# Redesigning a nanobody against a bacterial nitrogenase-associated protein

Target, a bacterial nitrogenase-associated protein: MEVIIYVKPECKNNKKQVEMLQSKNHSVTEKNIFEEEWTKEKLRPFFQNQPLEKWHNPYAPRVKSGEISPKNWDEDQVLAEMIQDNYLIRRPLLQAGDRQDCGFDSDLALELMASADVDEVLVCHQAGKVCD

Starting nanobody: QVQLQESGGGLVQAGGSLRLSCTYSGQISSIRLLGWFRQAPGKERETVATIIVSSGRIQYADAVKGRFTISRDNAKDTVYLEMNSLKPEDTAVYYCASLIPIEIGLLEFNWGQGTQVTVSS

Folding the sequences together gives this model.
């Protein structure tokens, strides 16, 4: 499957993540997260399936130093700050077909690791109910 | 540190059925994906069926869709593979596996010992 992954150049963990996806026969296109022209509209789809506290990168230099504390920011502020400081974007960002997600522990990442094509057999969206 | 124990393999005639079981133990809260994989002689290991722990999302290889069913019993910490309408082409060593985190942003497959399934004509 064709996968677009947004990474920090020369990051060892991001390089291992690309290799893992390639080992599952995905066609991986790496993009430099610092060279993208980000907008809120472009960023938001990568995070909408994640709780807000997981949108930012907790290891960003300004977060580690205590200069900023993103835990109290709303969605618009998180996205605006990510545009101004791309270190705040949680890595990697993933896109496969119509799906977008963030983090290599995301459901999209796990599905890509399990199989070459993302295909869906969802049992039920609610516990205790038989799905049609 | 997740330990996996498989059982249920064996010899069966074509058209027959088998149920594989895999009990997992240890730091099971760290498991992100559980699945069954197989390796036939001279071939690479391939995915058979998987469950994403957080969402319950299931995937099957095309070759087994409609014949195999993966399921999970949380009370017994066990994942099953129900194999029906078995074909000689299903002959392989079947492995239970889990994806667990080893570092921030990195996952690793943890494998069982494997169980032989042989389907005779």
């Amino acid at each position: 499957m064709e996968v677009i992954i947004y990474v920090k150049p020369e990051c060892k963990n991001n390089k291992k993540q690309v290799e893992m996806l390639q080992s599952k026969n995905h066609s991986v296109t790496e993009k430099n997260i610092f060279e993208e022209e980000w907008t809120k509209e472009k960023l938001r789809p990568f995070f909408q399936n994640q709780p807000l506290e997981k949108w930012h990168n907790p290891y960003a230099p300004r977060v580690k130093s205590g200069e900023i504390s993103p835990k109290n920011w709303d969605e618009d502020q998180v996205l605006a700050e990510m545009i101004q400081d791309n270190y705040l974007i949680r890595r990697p960002l993933l896109q496969a077909g119509d799906r977008q997600d963030c983090g290599f522990d995301s459901d999209l990442a796990l599905e890509l690791m399990a199989s070459a094509d993302v295909d869906e057999v969802l049992v039920c969206h609610q516990a205790g109910k038989v799905c049609d | 540190q997740v330990q996996l124990q498989e059982s249920g393999g064996g010899l069966v005639q074509a058209g027959g059925s088998l149920r594989l079981s895999c009990t997992y133990s240890g730091q099971i809260s760290s498991i992100r994906l559980l699945g069954w994989f197989r390796q036939a002689p001279g071939k690479e290991r391939e995915t058979v069926a998987t469950i994403i722990v957080s969402s319950g999302r299931i995937q099957y290889a095309d070759a087994v869709k409609g014949r195999f069913t993966i399921s999970r019993d949380n009370a017994k910490d066990t994942v099953y593979l129900e194999m029906n309408s078995l074909k000689p082409e299903d002959t392989a060593v079947y492995y239970c596996a889990s994806l667990i985190p080893i570092e921030i942003g990195l996952l690793e497959f943890n494998w069982g010992q494997g169980t032989q399934v042989t389907v005779s004509s």

The site centred on a target helix carrying acidic Asp107 and Glu111 and nonpolar Leu110, Met113 and Ala114. The binder met it with all three complementarity-determining regions (CDRs) and framework Thr47, while CDR3 also reached target Asn13, Lys16, Gln17 and Lys24. Numbering is sequential along each chain and follows no antibody scheme.

All structures and binding outcomes here were computed, not measured.

## Trial 1: F109N

The predicted verdict on F109N was impaired binding. In CDR3, binder Phe109 had rested against target Lys24 and Met113, whereas the variant had no reliable placement. Small, polar asparagine probably could not replace the ring's nonpolar surface. The starting design remained the running best.

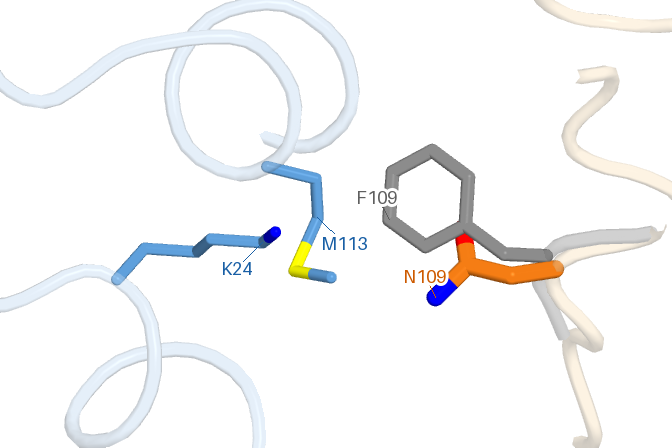
F109N overlaid on the earlier pose near target Lys24 and Met113, with the old side chain gray, the new one orange and target residues blue. Dashes in these pictures mark polar contacts in a single prediction; the text goes by what most predictions agree on, which may be fewer bonds.

## Trial 2: S55K and Q59M

Against the running best, the predicted binding of S55K with Q59M was judged equivalent. In CDR2, binder Ser55 had only grazed target Asp107, whereas Lys55 formed a salt bridge with it. Met59 packed against target Glu111, which Gln59 had merely brushed, and the binder shifted. These plausible contacts brought no net advantage, and neither change was kept.

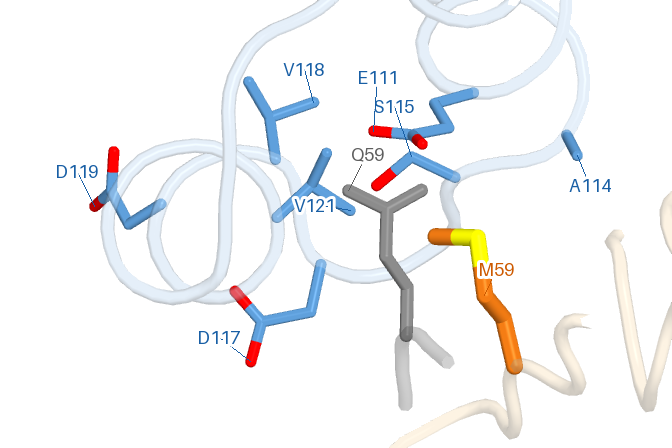
Q59M near target Glu111, Ser115, Asp117 and Asp119.

## Trial 3: Q59M

With Q59M alone, the binder was expected to track the running best closely. Met59 again lay against target Glu111. Elsewhere, binder Glu103 gained a hydrogen bond to target Asn13, while binder Leu106 lost its packing there. Methionine seemed tolerated at this acidic edge without being useful, so Gln59 stayed.

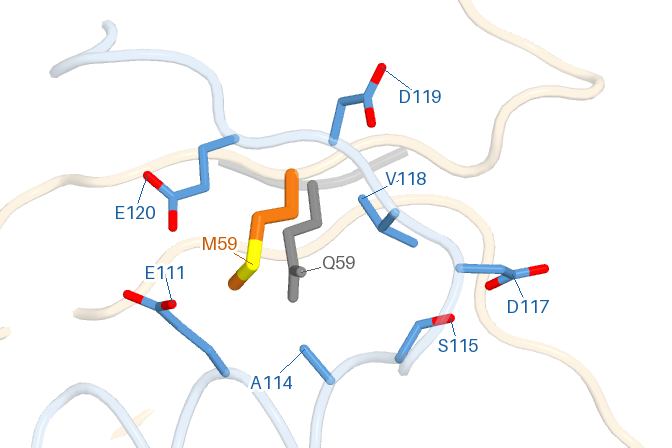
Q59M beside target Glu111, Ser115, Val118 and Asp119.

## Trial 4: Q59F, G105V and L106F

Q59F, G105V and L106F together gave a binder predicted to be impaired. Previously, binder Gln59 had skimmed the target, the Gly105 backbone had hydrogen-bonded to target Gln17, and Leu106 had packed against target Asn13 and Lys16. No dependable pose emerged. The added bulk may have crowded the interface, but no single change could be blamed, and all were dropped.

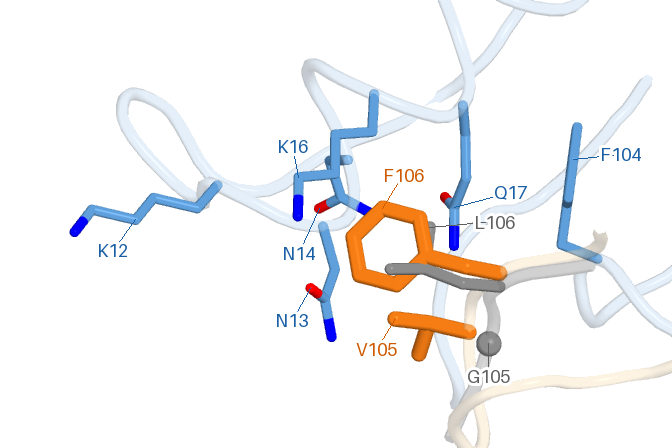
L106F and G105V overlaid on the earlier pose near target Asn13, Lys16 and Gln17.

## Trial 5: R32P

The R32P variant was judged equivalent to the running best in predicted binding. In CDR1, binder Arg32 had packed against target Leu110, and proline did likewise in a shifted pose. This suggested that the contact depended on the side chain's carbon atoms more than on its charge. Arg32 was retained.

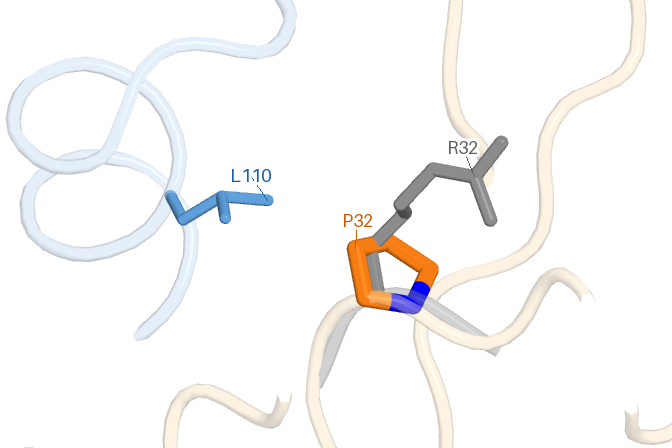
R32P beside target Leu110, with the old binder overlaid on the new pose.

## Trial 6: R32L, L99F and L106P

Carrying R32L, L99F and L106P, the binder was expected to underperform the running best. Binder Arg32 had contacted target Leu110, Leu99 had lightly touched Leu110 and Met113, and Leu106 had lain against Asn13 and Lys16. The variant could not be placed with confidence. Proline may have distorted CDR3, although either other change could have contributed. None was kept.

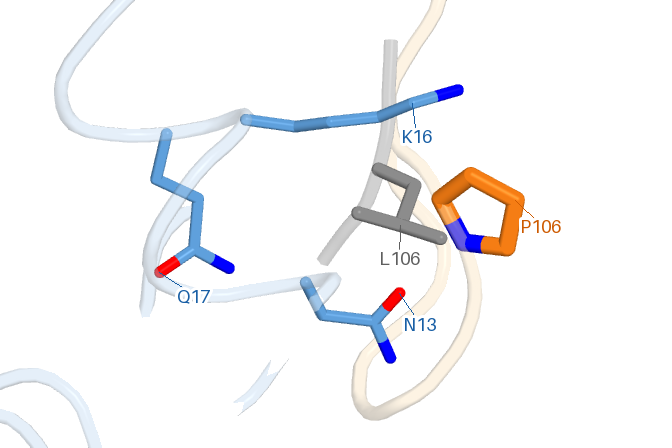
L106P near target Asn13, Lys16 and Gln17.

## Trial 7: R32Y

For R32Y, the prediction was an impaired binder. The packing of binder Arg32 against target Leu110 gave way to an uncertain pose. Since proline had been tolerated, loss of charge was an unlikely explanation; the broad, rigid ring may have fitted less well than flexible arginine or compact proline. The change was discarded.

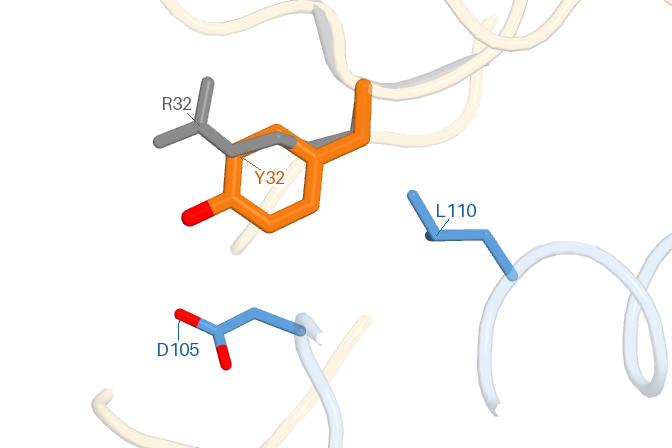
R32Y overlaid on the earlier pose near target Asp105 and Leu110.

## Trial 8: I58V, I104E and L107Y

The combination of I58V, I104E and L107Y was judged better than the running best in predicted binding. Binder Leu107 had packed against target Leu110. Tyr107 kept that contact, added packing against target Phe104 and hydrogen-bonded to its backbone. Binder Glu104 only brushed target Asn13 and Tyr59, where Ile104 had packed against Tyr59. Val58 made no lasting contact, where Ile58 had grazed target Val121.

As the pose shifted, binder Ser55 replaced Ser54 as the hydrogen-bond partner of target Asp107. Binder Arg57 moved its packing from target Glu111 to Asp107, and Leu106 from Asn13 to Met20. Tyrosine's ring and hydroxyl offered an attractive explanation for the gain, but that change was never isolated. All three entered the new running best.

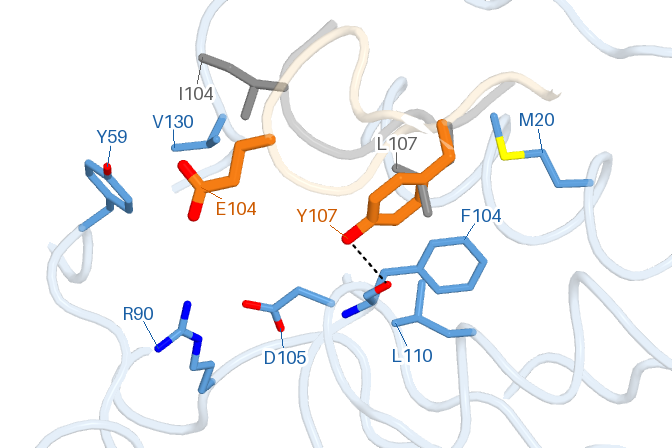
L107Y and I104E near target Tyr59, Phe104 and Leu110, with the old binder overlaid on the new pose.

## Trial 9: T50V and I102W

With T50V and I102W, the binder was expected to fall far below the running best. Binder Thr50 in CDR2 had just touched target Ala114, and Ile102 in CDR3 had made no persistent contact. Those sparse contacts did not explain why the variant lacked a credible pose. Tryptophan's bulk or the lost hydroxyl may have disturbed the loops. Both changes were dropped.

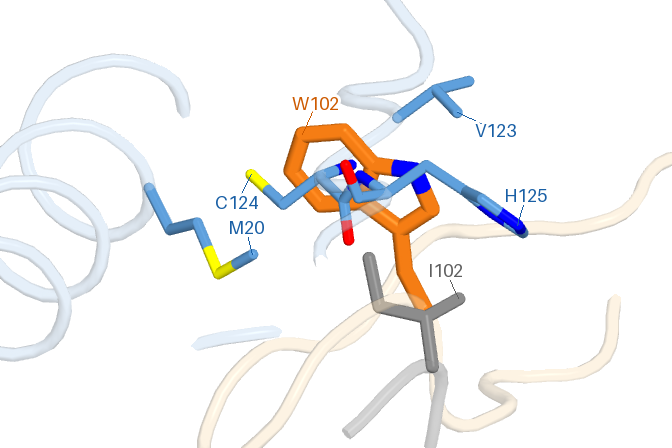
I102W overlaid on the earlier pose near target Met20, Val123, Cys124 and His125.

## Trial 10: S55D

The predicted verdict on S55D was severely impaired binding. Binder Ser55 had hydrogen-bonded to target Asp107, and with aspartate no reliable pose was found. Repulsion between neighbouring carboxylates was the likely cause, consistent with the earlier tolerance of lysine here. Ser55 stayed.

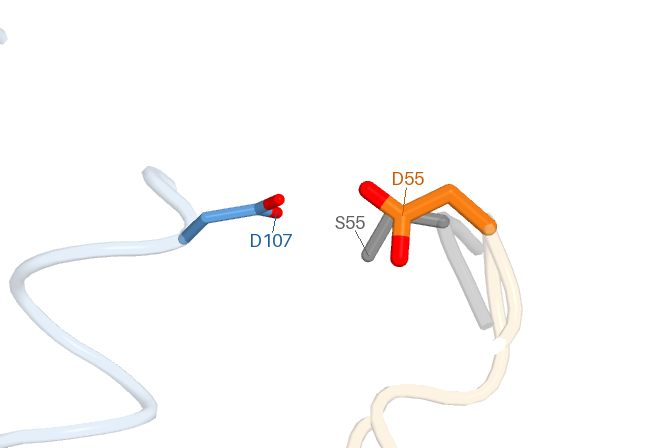
S55D overlaid on the earlier pose beside target Asp107.

## Trial 11: R57E and E104M

R57E with E104M was judged far worse than the running best in predicted binding. Binder Arg57, although close to the positive target Arg99, had packed against Asp107 and formed a salt bridge with Glu111. Binder Glu104 had made only glancing contacts. The variant had no trustworthy placement, plausibly because Glu57 faced acidic neighbours, though E104M could not be excluded. Neither was kept.

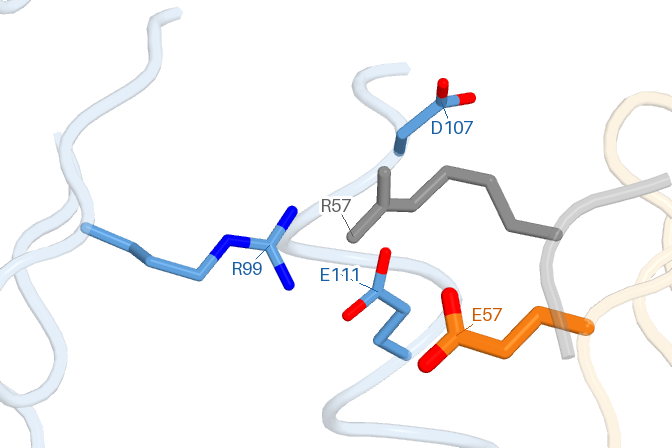
R57E near target Arg99, Asp107 and Glu111.

## Trial 12: S30T and G56A

With S30T and G56A included, the binder was expected to outbind the running best. Neither Ser30 nor Thr30, in CDR1, made sustained contact with the target. Binder Ala56 lightly touched target Val123 and Cys124, where glycine had made no steady contact, and the pose shifted. Alanine may have stiffened CDR2, but the contacts explained little and the changes were not separated. The pair became part of the running best.

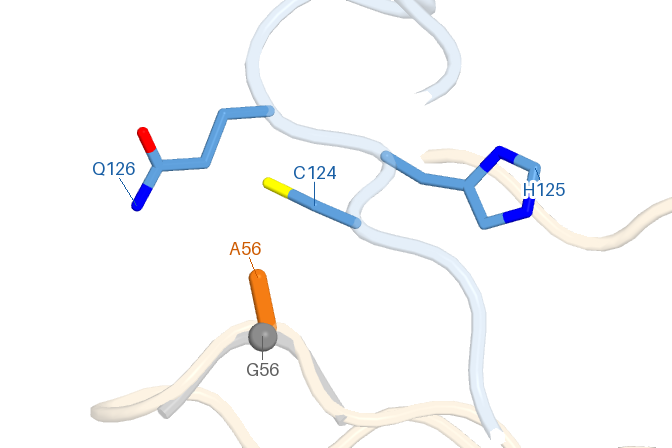
G56A near target Cys124, His125 and Gln126, with the old binder overlaid on the new pose.

## Trial 13: I52Y

I52Y yielded a binder predicted to be greatly impaired. In CDR2, binder Ile52 had nestled against target Asp107, Leu110 and Glu111, at the centre of the site. With tyrosine, the complex could not be modelled convincingly, probably because the longer side chain did not fit against the helix. Ile52 was retained.

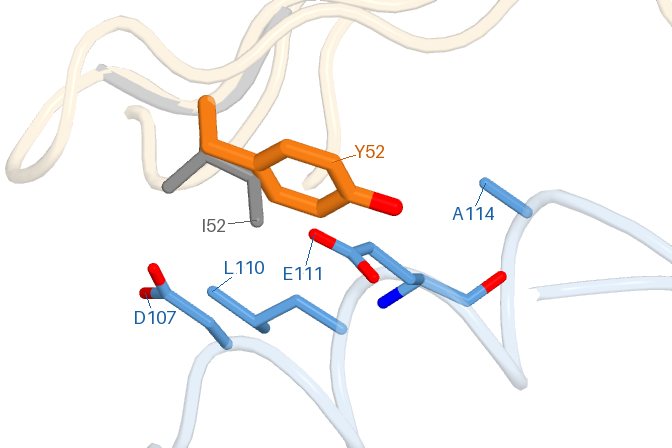
I52Y overlaid on the earlier pose near target Asp107, Leu110, Glu111 and Ala114.

## Trial 14: G105H

The G105H variant was judged level with the running best in predicted binding. Binder His105 packed against target Asp105, replacing glycine's backbone hydrogen bond to target Gln17. Binder Tyr107 gained packing against target Met20 and recovered its bond to the target Phe104 backbone, while binder Glu104 lost a backbone bond to Asn13. Gains and losses apparently balanced, showing that this position could accept a large side chain. Gly105 stayed.

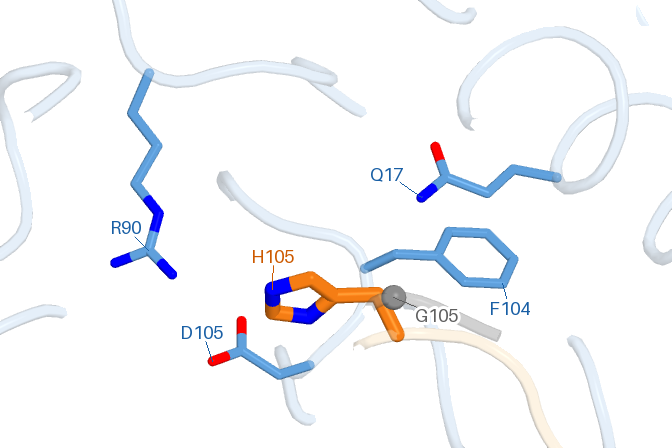
G105H near target Gln17, Arg90, Phe104 and Asp105.

## Trial 15: F109I

With F109I, the binder was expected to underperform the running best by a wide margin. Binder Phe109 had covered target Met113 and Ala114, and isoleucine left the pose unresolved. Taken with F109N, this suggested that nonpolar character alone was insufficient and that the ring's reach or flat shape mattered. The change was dropped.

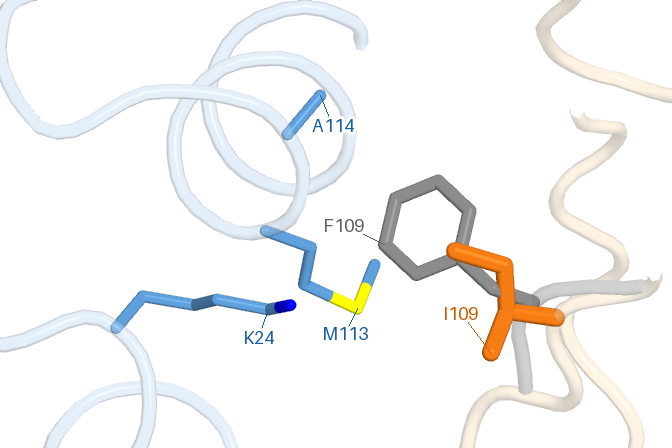
F109I overlaid on the earlier pose near target Lys24, Met113 and Ala114.

## Trial 16: P101Q

The predicted verdict on P101Q was greatly improved binding. Neither proline nor glutamine at this CDR3 position made steady contact with the target. Elsewhere, binder Gln59 gained packing against target Asp119, Leu106 against Asn13, and Tyr107 against Met20. Binder Glu103 lost a salt bridge to target Lys16, and Glu104 its backbone bond to Asn13. The effect was presumably indirect: removing proline's backbone constraint may have let the loop settle more favourably. P101Q was kept.

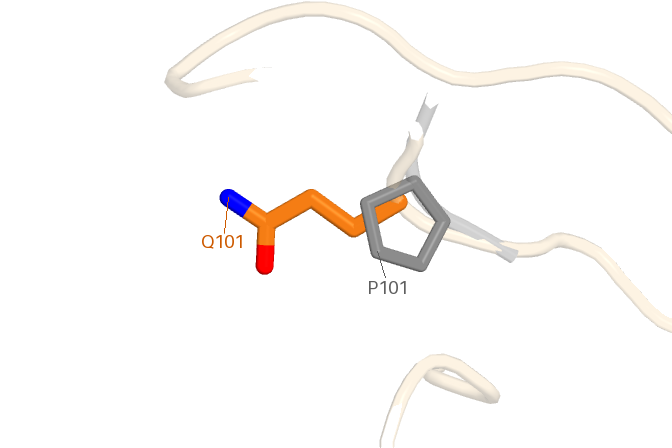
P101Q, with no target residue close enough to be drawn.

## The final design

The best design overall carried S30T, G56A, I58V, P101Q, I104E and L107Y. It had a confidently modelled interface and was predicted to bind far better than the starting nanobody.

Final sequence: QVQLQESGGGLVQAGGSLRLSCTYSGQISTIRLLGWFRQAPGKERETVATIIVSSARVQYADAVKGRFTISRDNAKDTVYLEMNSLKPEDTAVYYCASLIQIEEGLYEFNWGQGTQVTVSS

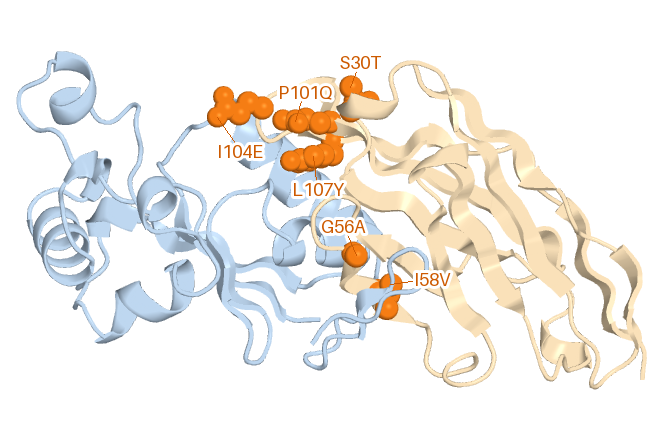
The final complex, with the target pale blue, the binder pale orange and side chains that differ from the start shown as orange spheres.

## What this target wants from a binder

The predictions favoured close nonpolar packing over target Leu110, Met113 and Ala114, supplied by binder Leu33, Ile52, Leu99, Tyr107 and Phe109. Shape appeared to matter: compact isoleucine was preferred to tyrosine at 52, and phenylalanine to isoleucine or asparagine at 109. Tyr107, introduced within a favourable combination, also reached target Met20 and Phe104. Position 32 accepted arginine or proline, while tyrosine was disfavoured.

Facing target Asp107 and Glu111, the predictions favoured a hydrogen-bond donor at binder position 55 and a positive charge at 57. Acidic side chains there were best avoided, with the clearer evidence at 55.

At the margins of the final model, binder Val58 bonded backbone to backbone with target Val123, Gln59 and Lys65 engaged target Asp119, and Thr47 bonded to the target Ala114 backbone. Binder Gly105 and Leu106 held the helix bearing target Asn13, Lys16 and Gln17, and both combinations that replaced Leu106 fared worse. Finally, the predictions strongly favoured glutamine over proline at binder position 101, suggesting that loop conformation mattered alongside direct contact.